Nanobody variants against an Alteromonadales FeoC domain protein

The target is the transcriptional regulator HTH-type FeoC domain-containing protein from Alteromonadales.

Target sequence: MILKALSDYIQTQQRVEEKDLLKHFRLKQSGLAPMIEILIAHGHIQKTINNRGENLPAQVFYSWKEVKVIPMTAVI

Starting nanobody, numbered sequentially along the chain: EVQLVESGGGLVQPGRSLTLSCAASGFTSDNSWRGWYRQAPGKQRELVAAIIEGLTYYADSVKGRFTISRDNAKNSIYLQMNSLRPEDTALYYCAAYDVDENDMYWGQGTQVTVSS

Computed backbone of the complex, before any changes:
Amino acid sequence: MILKALSDYIQTQQRVEEKDLLKHFRLKQSGLAPMIEILIAHGHIQKTINNRGENLPAQVFYSWKEVKVIPMTAVI
Amino acid sequence: EVQLVESGGGLVQPGRSLTLSCAASGFTSDNSWRGWYRQAPGKQRELVAAIIEGLTYYADSVKGRFTISRDNAKNSIYLQMNSLRPEDTALYYCAAYDVDENDMYWGQGTQVTVSS
């Protein structure tokens, strides 16, 4: 499934620029955008924009974030 | 051949509801997503809602008012639009993205006009 493939790749790379993600999966940005937004909503992927100044295009990165979860059942 | 056919647009008063439908044919791949875009006069086409592997996405401007759904038996998607506002006025396009072919397909659009 494409959502799992994207998630696993970002997890393995830890941090990936959007242009490299598009190249790796042979995707158009318009095709990636809805998929990545769903992955961000699941809480493991963070989007970061690196503005390099007014003469350089911004870079878009996706990072794997380790979510520390205190399991509700483990309170016992 | 791939075809997407929208229906359900029209002229409605603010606060009313509409349901858009999009019937798809000619797809052979399961590795895709379906969605709705809209384009208001003088603006860029924007993603409104998408459904991928049973999961949904909504633009912030429509969250809580619009609902996307998919009927696989009819190979169709729907957009339920509630509490319509004048700023929802746009040409609404059904879209599909085939991940395996890296291709985007578009319907011809259905007009939604929200006005008193």

All structures and binding changes are computed rather than measured, and reflect how a predictive model rates each variant's interface.

1. The first mutant carries Y97→I in CDR3 of the starting design, which is the initial template. The tyrosine rests against target L27 and G31 and hydrogen-bonds to the backbone of K28. The mutation is expected to hurt binding severely. The mutant cannot be placed reliably on the target, perhaps because a short, branched side chain cannot cover the surface that the ring spans.

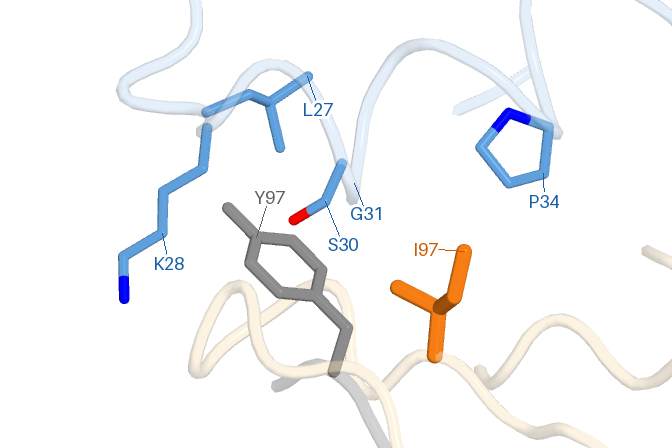
Y97→I is shown with the old side chain in gray, the new one in orange, and target L27, K28, S30, G31 and P34 in blue. Dashes in these pictures mark polar contacts in a single prediction; the description keeps to bonds found in a majority of the models.

2. V99→E and N102→W are made together in CDR3. V99 touches target I2 and M35, while N102 contacts target L27 and K28 and hydrogen-bonds to the backbone of R26 and K28. The pair is expected to hurt badly, and no dependable binding geometry emerges. A charge beside nonpolar residues or a bulky ring in a small polar site could each be responsible.

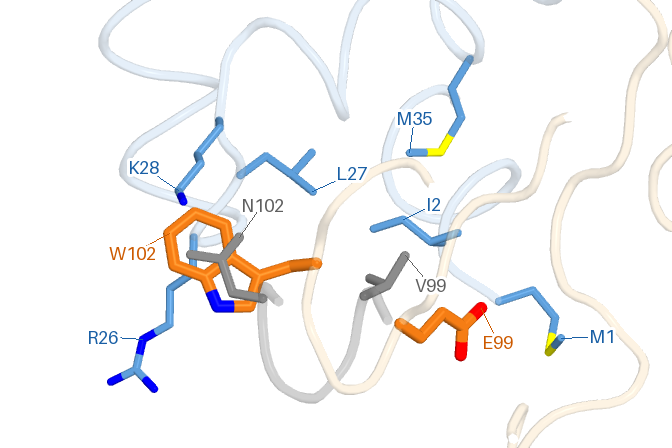
V99→E and N102→W appear with target M1, I2, R26, L27, K28 and M35.

3. Y97→M puts a flexible chain in place of the ring that meets target L27, K28 and G31. This is expected to hurt greatly. The mutant's position on the target is uncertain, which suggests that length and hydrophobicity cannot substitute for a flat, rigid ring.

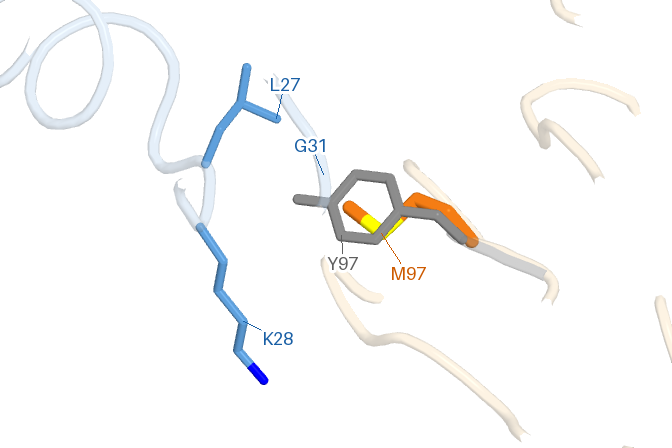
Y97→M is laid onto the template's pose beside target L27, K28 and G31.

4. Y97→T keeps a hydroxyl group but shortens the side chain that contacts target L27 and G31 and bonds to the K28 backbone. Threonine is expected to hurt severely, and it yields no reliable complex. Its hydroxyl probably lies too near the binder's backbone to act as tyrosine's does, and it offers little surface in place of the ring.

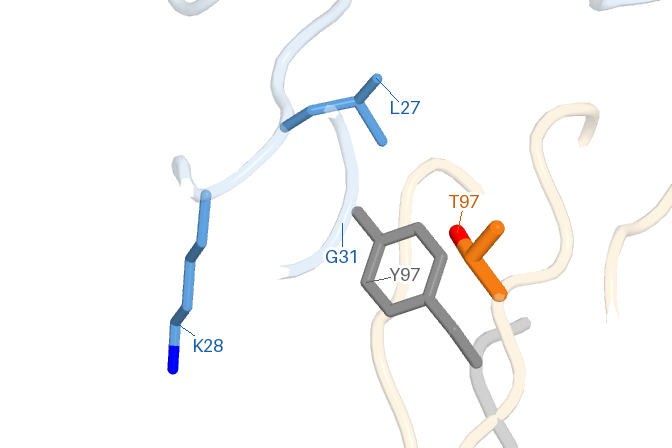
Y97→T is shown with target L27, K28 and G31.

5. Y97→F removes the hydroxyl that bonds to the target's K28 backbone and retains the ring lying against L27 and G31. The change is expected to help, and this mutant becomes the template. F97 loses the hydrogen bond but makes close contact with target L27, K28 and G31. Taken with the isoleucine, methionine and threonine results, this suggests that the aromatic ring matters and the hydroxyl is dispensable. Glycine has no side chain, so target G31 may offer a flat stretch of helix suited to a ring.

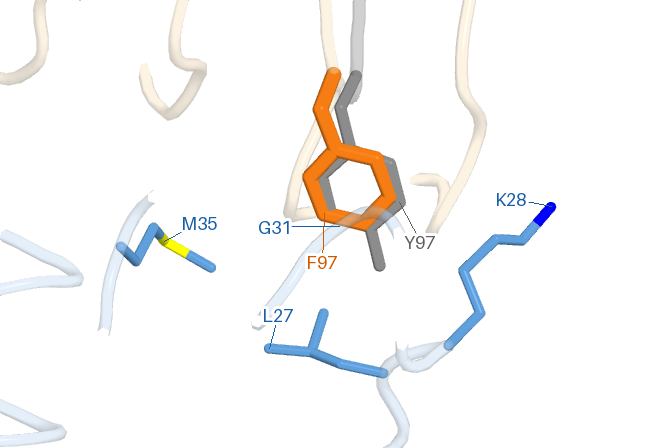
Y97→F appears beside target L27, K28, G31 and M35.

6. V99→I adds one carbon to the side chain touching target I2 and M35. It is expected to help and is carried into the template. I99 meets the same target residues, so the likely gain is a fuller fit against an existing hydrophobic patch.

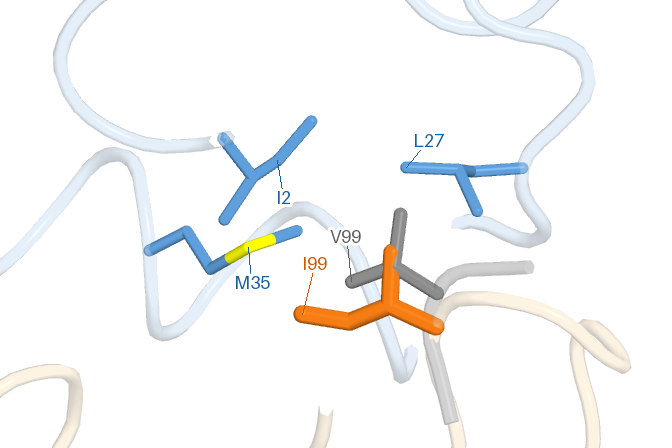
V99→I is shown with target I2, L27 and M35.

7. I52→V and G54→D both lie in CDR2. I52 contacts target L3, P34, M35 and I38, whereas G54 has no consistent partner. Together they are expected to help, and both enter the template. V52 keeps target L3, M35 and I38 but gives up P34, and D54 makes no lasting contact. These contacts do not explain the gain, and neither mutation can be credited alone.

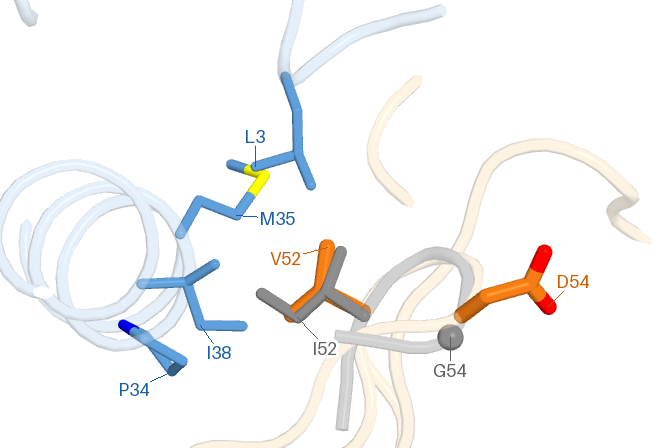
I52→V and G54→D are shown with target L3, P34, M35 and I38.

8. N102→V exchanges an amide for a branched hydrocarbon. In the template, N102 lies against target L27 and K28, its side chain hydrogen-bonds to the backbone of R26 and K28, and its own backbone bonds to K28. Valine is expected to hurt considerably. The model finds no trustworthy placement, plausibly because a nonpolar side chain cannot pair with the backbone of this target loop.

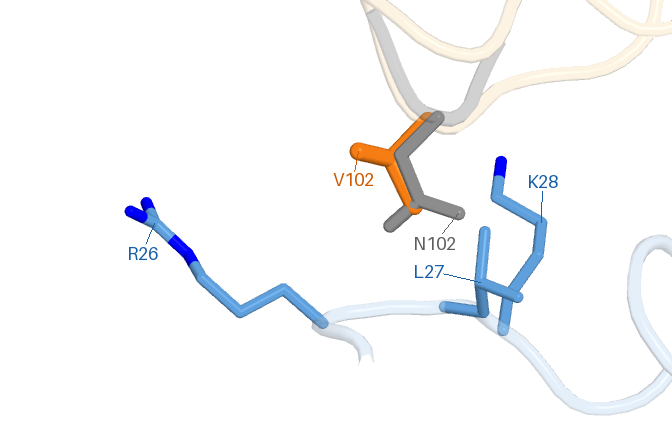
N102→V is overlaid on the template's pose near target R26, L27 and K28.

9. This mutant combines E53→I and L55→I in CDR2. E53 touches target M1 and L3 and hydrogen-bonds to the backbone of I2 and L3, while L55 leans on target I38 and H42. The combination is expected to hurt severely, leaving the binding mode unresolved. Loss of the glutamate's hydrogen bonds is a plausible cause, although altered branching at binder position 55 may contribute.

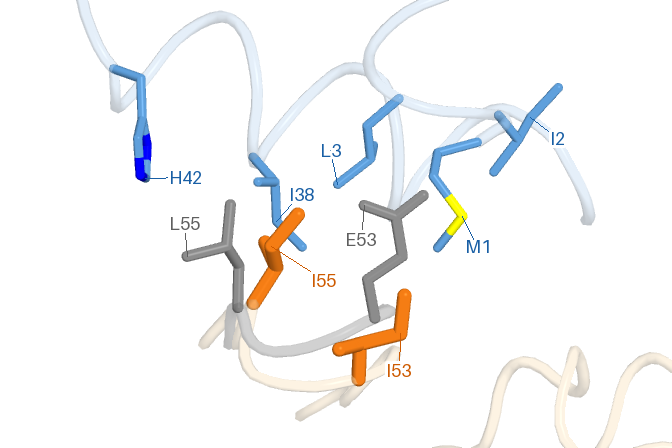
E53→I and L55→I are laid onto the template's pose with target M1, I2, L3, I38 and H42.

10. N102→H places a polar ring where asparagine bonds to the backbone of target R26 and K28 and touches L27. Histidine is expected to hurt a great deal. It touches target R26 and keeps that backbone bond, but loses L27 and K28. Binder F97 also parts from target K28, and binder M104 from target S30, so the larger side chain probably shifts the surrounding CDR3.

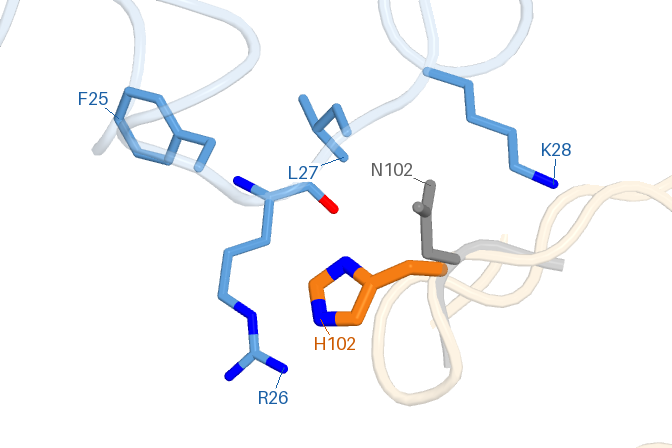
N102→H appears with target F25, R26, L27 and K28.

11. E53→D is paired with F97→P. E53 engages target M1, I2 and L3, and F97 covers target L27, K28 and G31. These mutations are expected to hurt badly, and no well-defined complex is obtained. Aspartate may fall short of the target backbone, while proline removes the aromatic ring and constrains CDR3. Their effects cannot be separated.

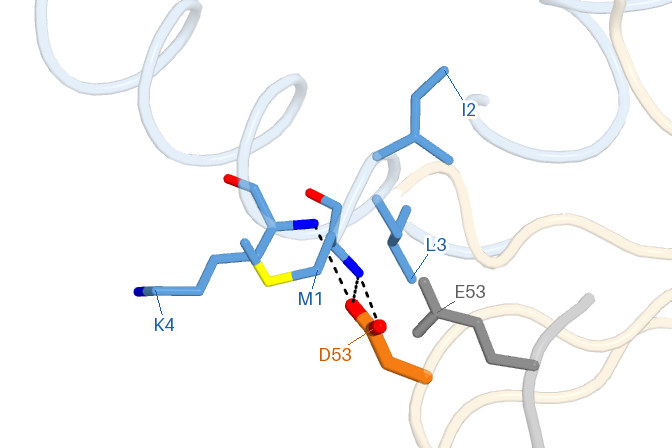
E53→D is shown with target M1, I2, L3 and K4.

12. E53→S alone replaces the glutamate that touches target M1 and L3 and bonds to the backbone of I2 and L3. The mutation is expected to hurt, so the template keeps E53. Serine holds no persistent contact with the target. Glutamate probably supplies both the reach and the acceptor oxygens needed to meet backbone NH groups at the start of the target's first helix, where a negative charge is generally favorable.

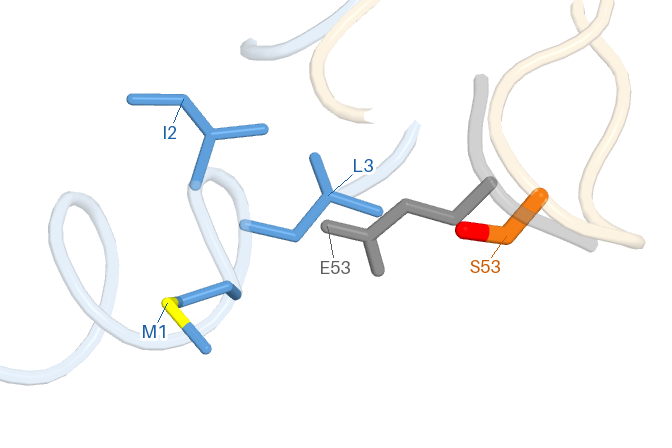
E53→S appears beside target M1, I2 and L3.

13. W33→Y changes the CDR1 aromatic residue that lies over target G31, P34 and M35 and hydrogen-bonds to the G31 backbone. The swap is expected to hurt severely. No convincing arrangement of the two proteins results. Tyrosine can donate a hydrogen bond, but its smaller ring and differently placed donor probably cannot reproduce the fit of the indole.

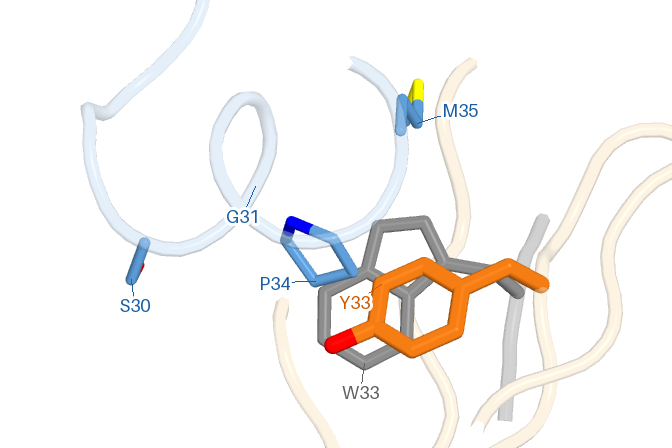
W33→Y is shown with target S30, G31, P34 and M35.

14. N102→Q lengthens by one carbon the amide side chain that contacts target L27 and bonds to the backbone of R26 and K28. The extension is expected to hurt greatly. Q102 touches target R26, L27 and K28 and retains the bonds to K28, but the bond to R26 disappears. Binder F97 loses target K28 and binder M104 loses target S30, as with histidine. The site appears to need asparagine's length as well as its chemistry.

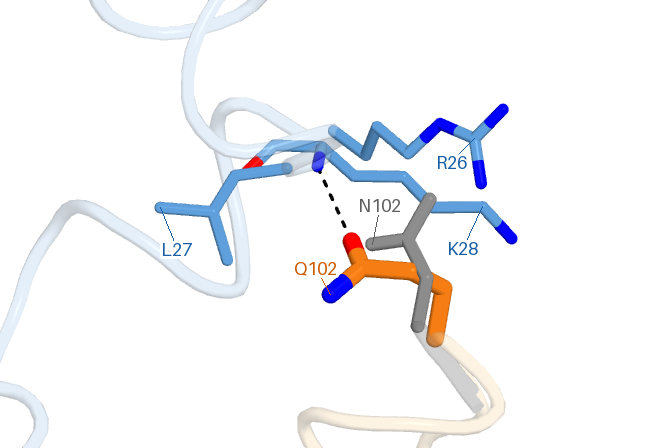
N102→Q appears with target R26, L27 and K28.

15. W33→F substitutes a phenyl ring for the indole that covers target G31, P34 and M35 and bonds to the G31 backbone. This is expected to hurt substantially. F33 keeps target P34 and M35 but loses G31 entirely. Binder F97 and N102 no longer press against target K28, and the bond from N102's backbone to it is lost. New interactions form: a backbone hydrogen bond from binder T56 to target H42, a contact between binder F97 and target M35, and a salt bridge from binder D103 to target K28. They do not compensate, which suggests that tryptophan helps set the position of the whole interface.

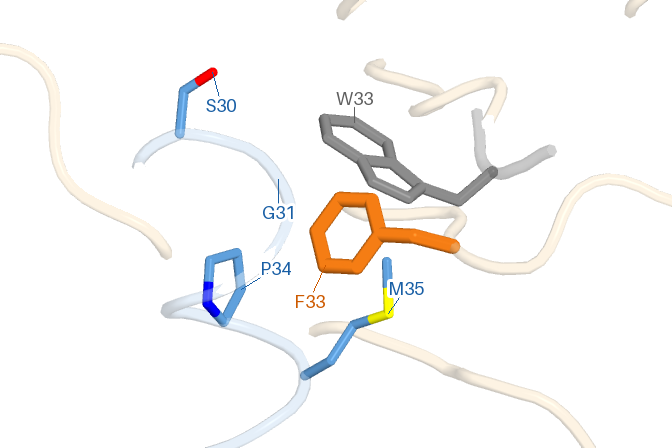
W33→F is shown beside target S30, G31, P34 and M35.

16. A50→W in CDR2 accompanies D103→Y in CDR3. A50 contacts target P34, and D103 only grazes target K28. The pair is expected to hurt. W50 spreads across target A33, P34 and E37, binder Y57 gains target A41, and Y103 remains marginal. However, binder L47 loses target P34, and the backbone of binder N102 no longer bonds to target K28. The tryptophan may add contacts at the cost of displacing established ones, although its effect is not isolated.

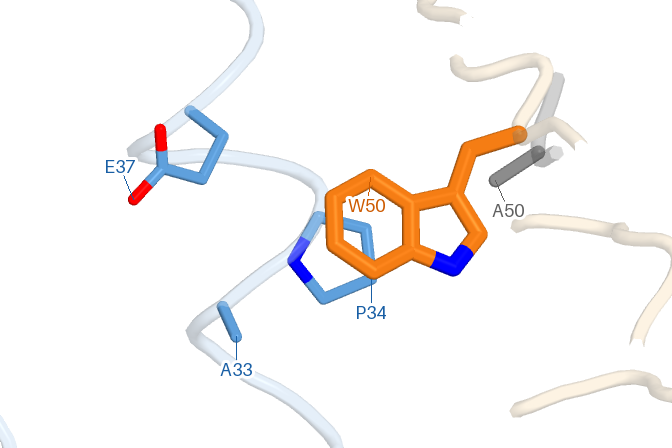
A50→W appears with target A33, P34 and E37.

17. A50→V and M104→N alter the residues touching target P34 and S30, respectively. Binding is expected to stay about the same, and the template is unchanged. V50 contacts target P34 and I38, and N104 hydrogen-bonds to target S30. Both positions seem to tolerate modest changes, although opposing effects could be cancelling.

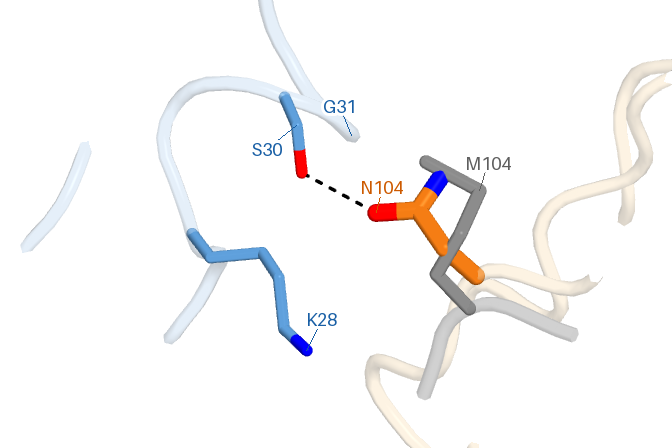
M104→N is shown with target K28, S30 and G31.

18. N31→M in CDR1 is combined with N102→D. Binder N31 only brushes target I2, whereas N102 bonds to the backbone of target R26 and K28 and lies against L27. The mutations are expected to hurt severely, and the mutant has no reliable placement. Aspartate matches asparagine's size but lacks its side-chain hydrogen-bond donor. That is the likelier cause, though a contribution from binder M31 cannot be excluded.

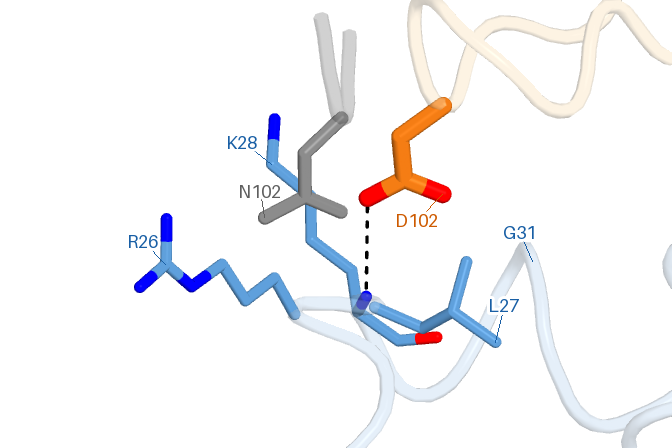
N102→D appears with target R26, L27, K28 and G31.

The best design in the series is mutant 7, which carries I52→V, G54→D, Y97→F and V99→I. It is predicted to bind far better than the starting design, and its interface is modelled with moderate confidence.

Final sequence: EVQLVESGGGLVQPGRSLTLSCAASGFTSDNSWRGWYRQAPGKQRELVAAIVEDLTYYADSVKGRFTISRDNAKNSIYLQMNSLRPEDTALYYCAAFDIDENDMYWGQGTQVTVSS

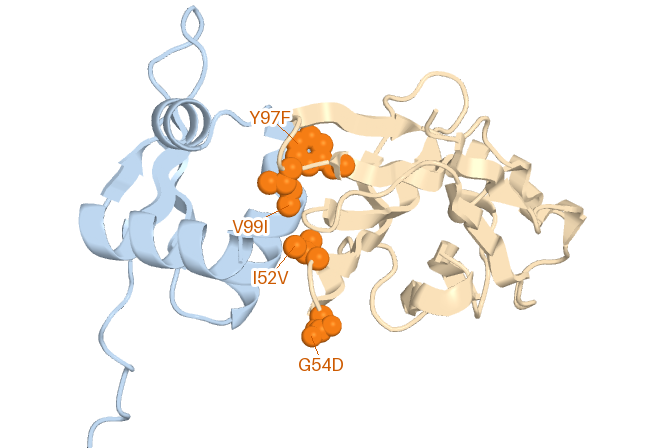
The whole final complex is shown with the target in pale blue, the binder in pale orange, and side chains that differ from the start as orange spheres.

The predictions favor a binder that covers the target's nonpolar helical surface and hydrogen-bonds to the backbone beside it. Over target G31, P34 and M35, they favor tryptophan at binder position 33. Against target L27, K28 and G31, they favor an aromatic ring at position 97, with phenylalanine ahead of tyrosine. Isoleucine is preferred to valine at position 99, facing target I2 and M35. Binder V52, L55 and Y57 complete the cover around target I38, although V52 is supported only in combination with D54, and Y57 is never varied.

The favored polar anchors are asparagine at binder position 102, for the backbone of target R26 and K28, and glutamate at position 53, for the backbone of target I2 and L3. Binder positions 50 and 104 appear more permissive. The predictions argue against smaller rings at 33, nonaromatic residues at 97, a short side chain at 53, and larger or nonpolar replacements at 102. Less certainly, because the evidence comes from paired mutations, they also disfavor a negative charge at 99 or 102 and a bulky ring at 50.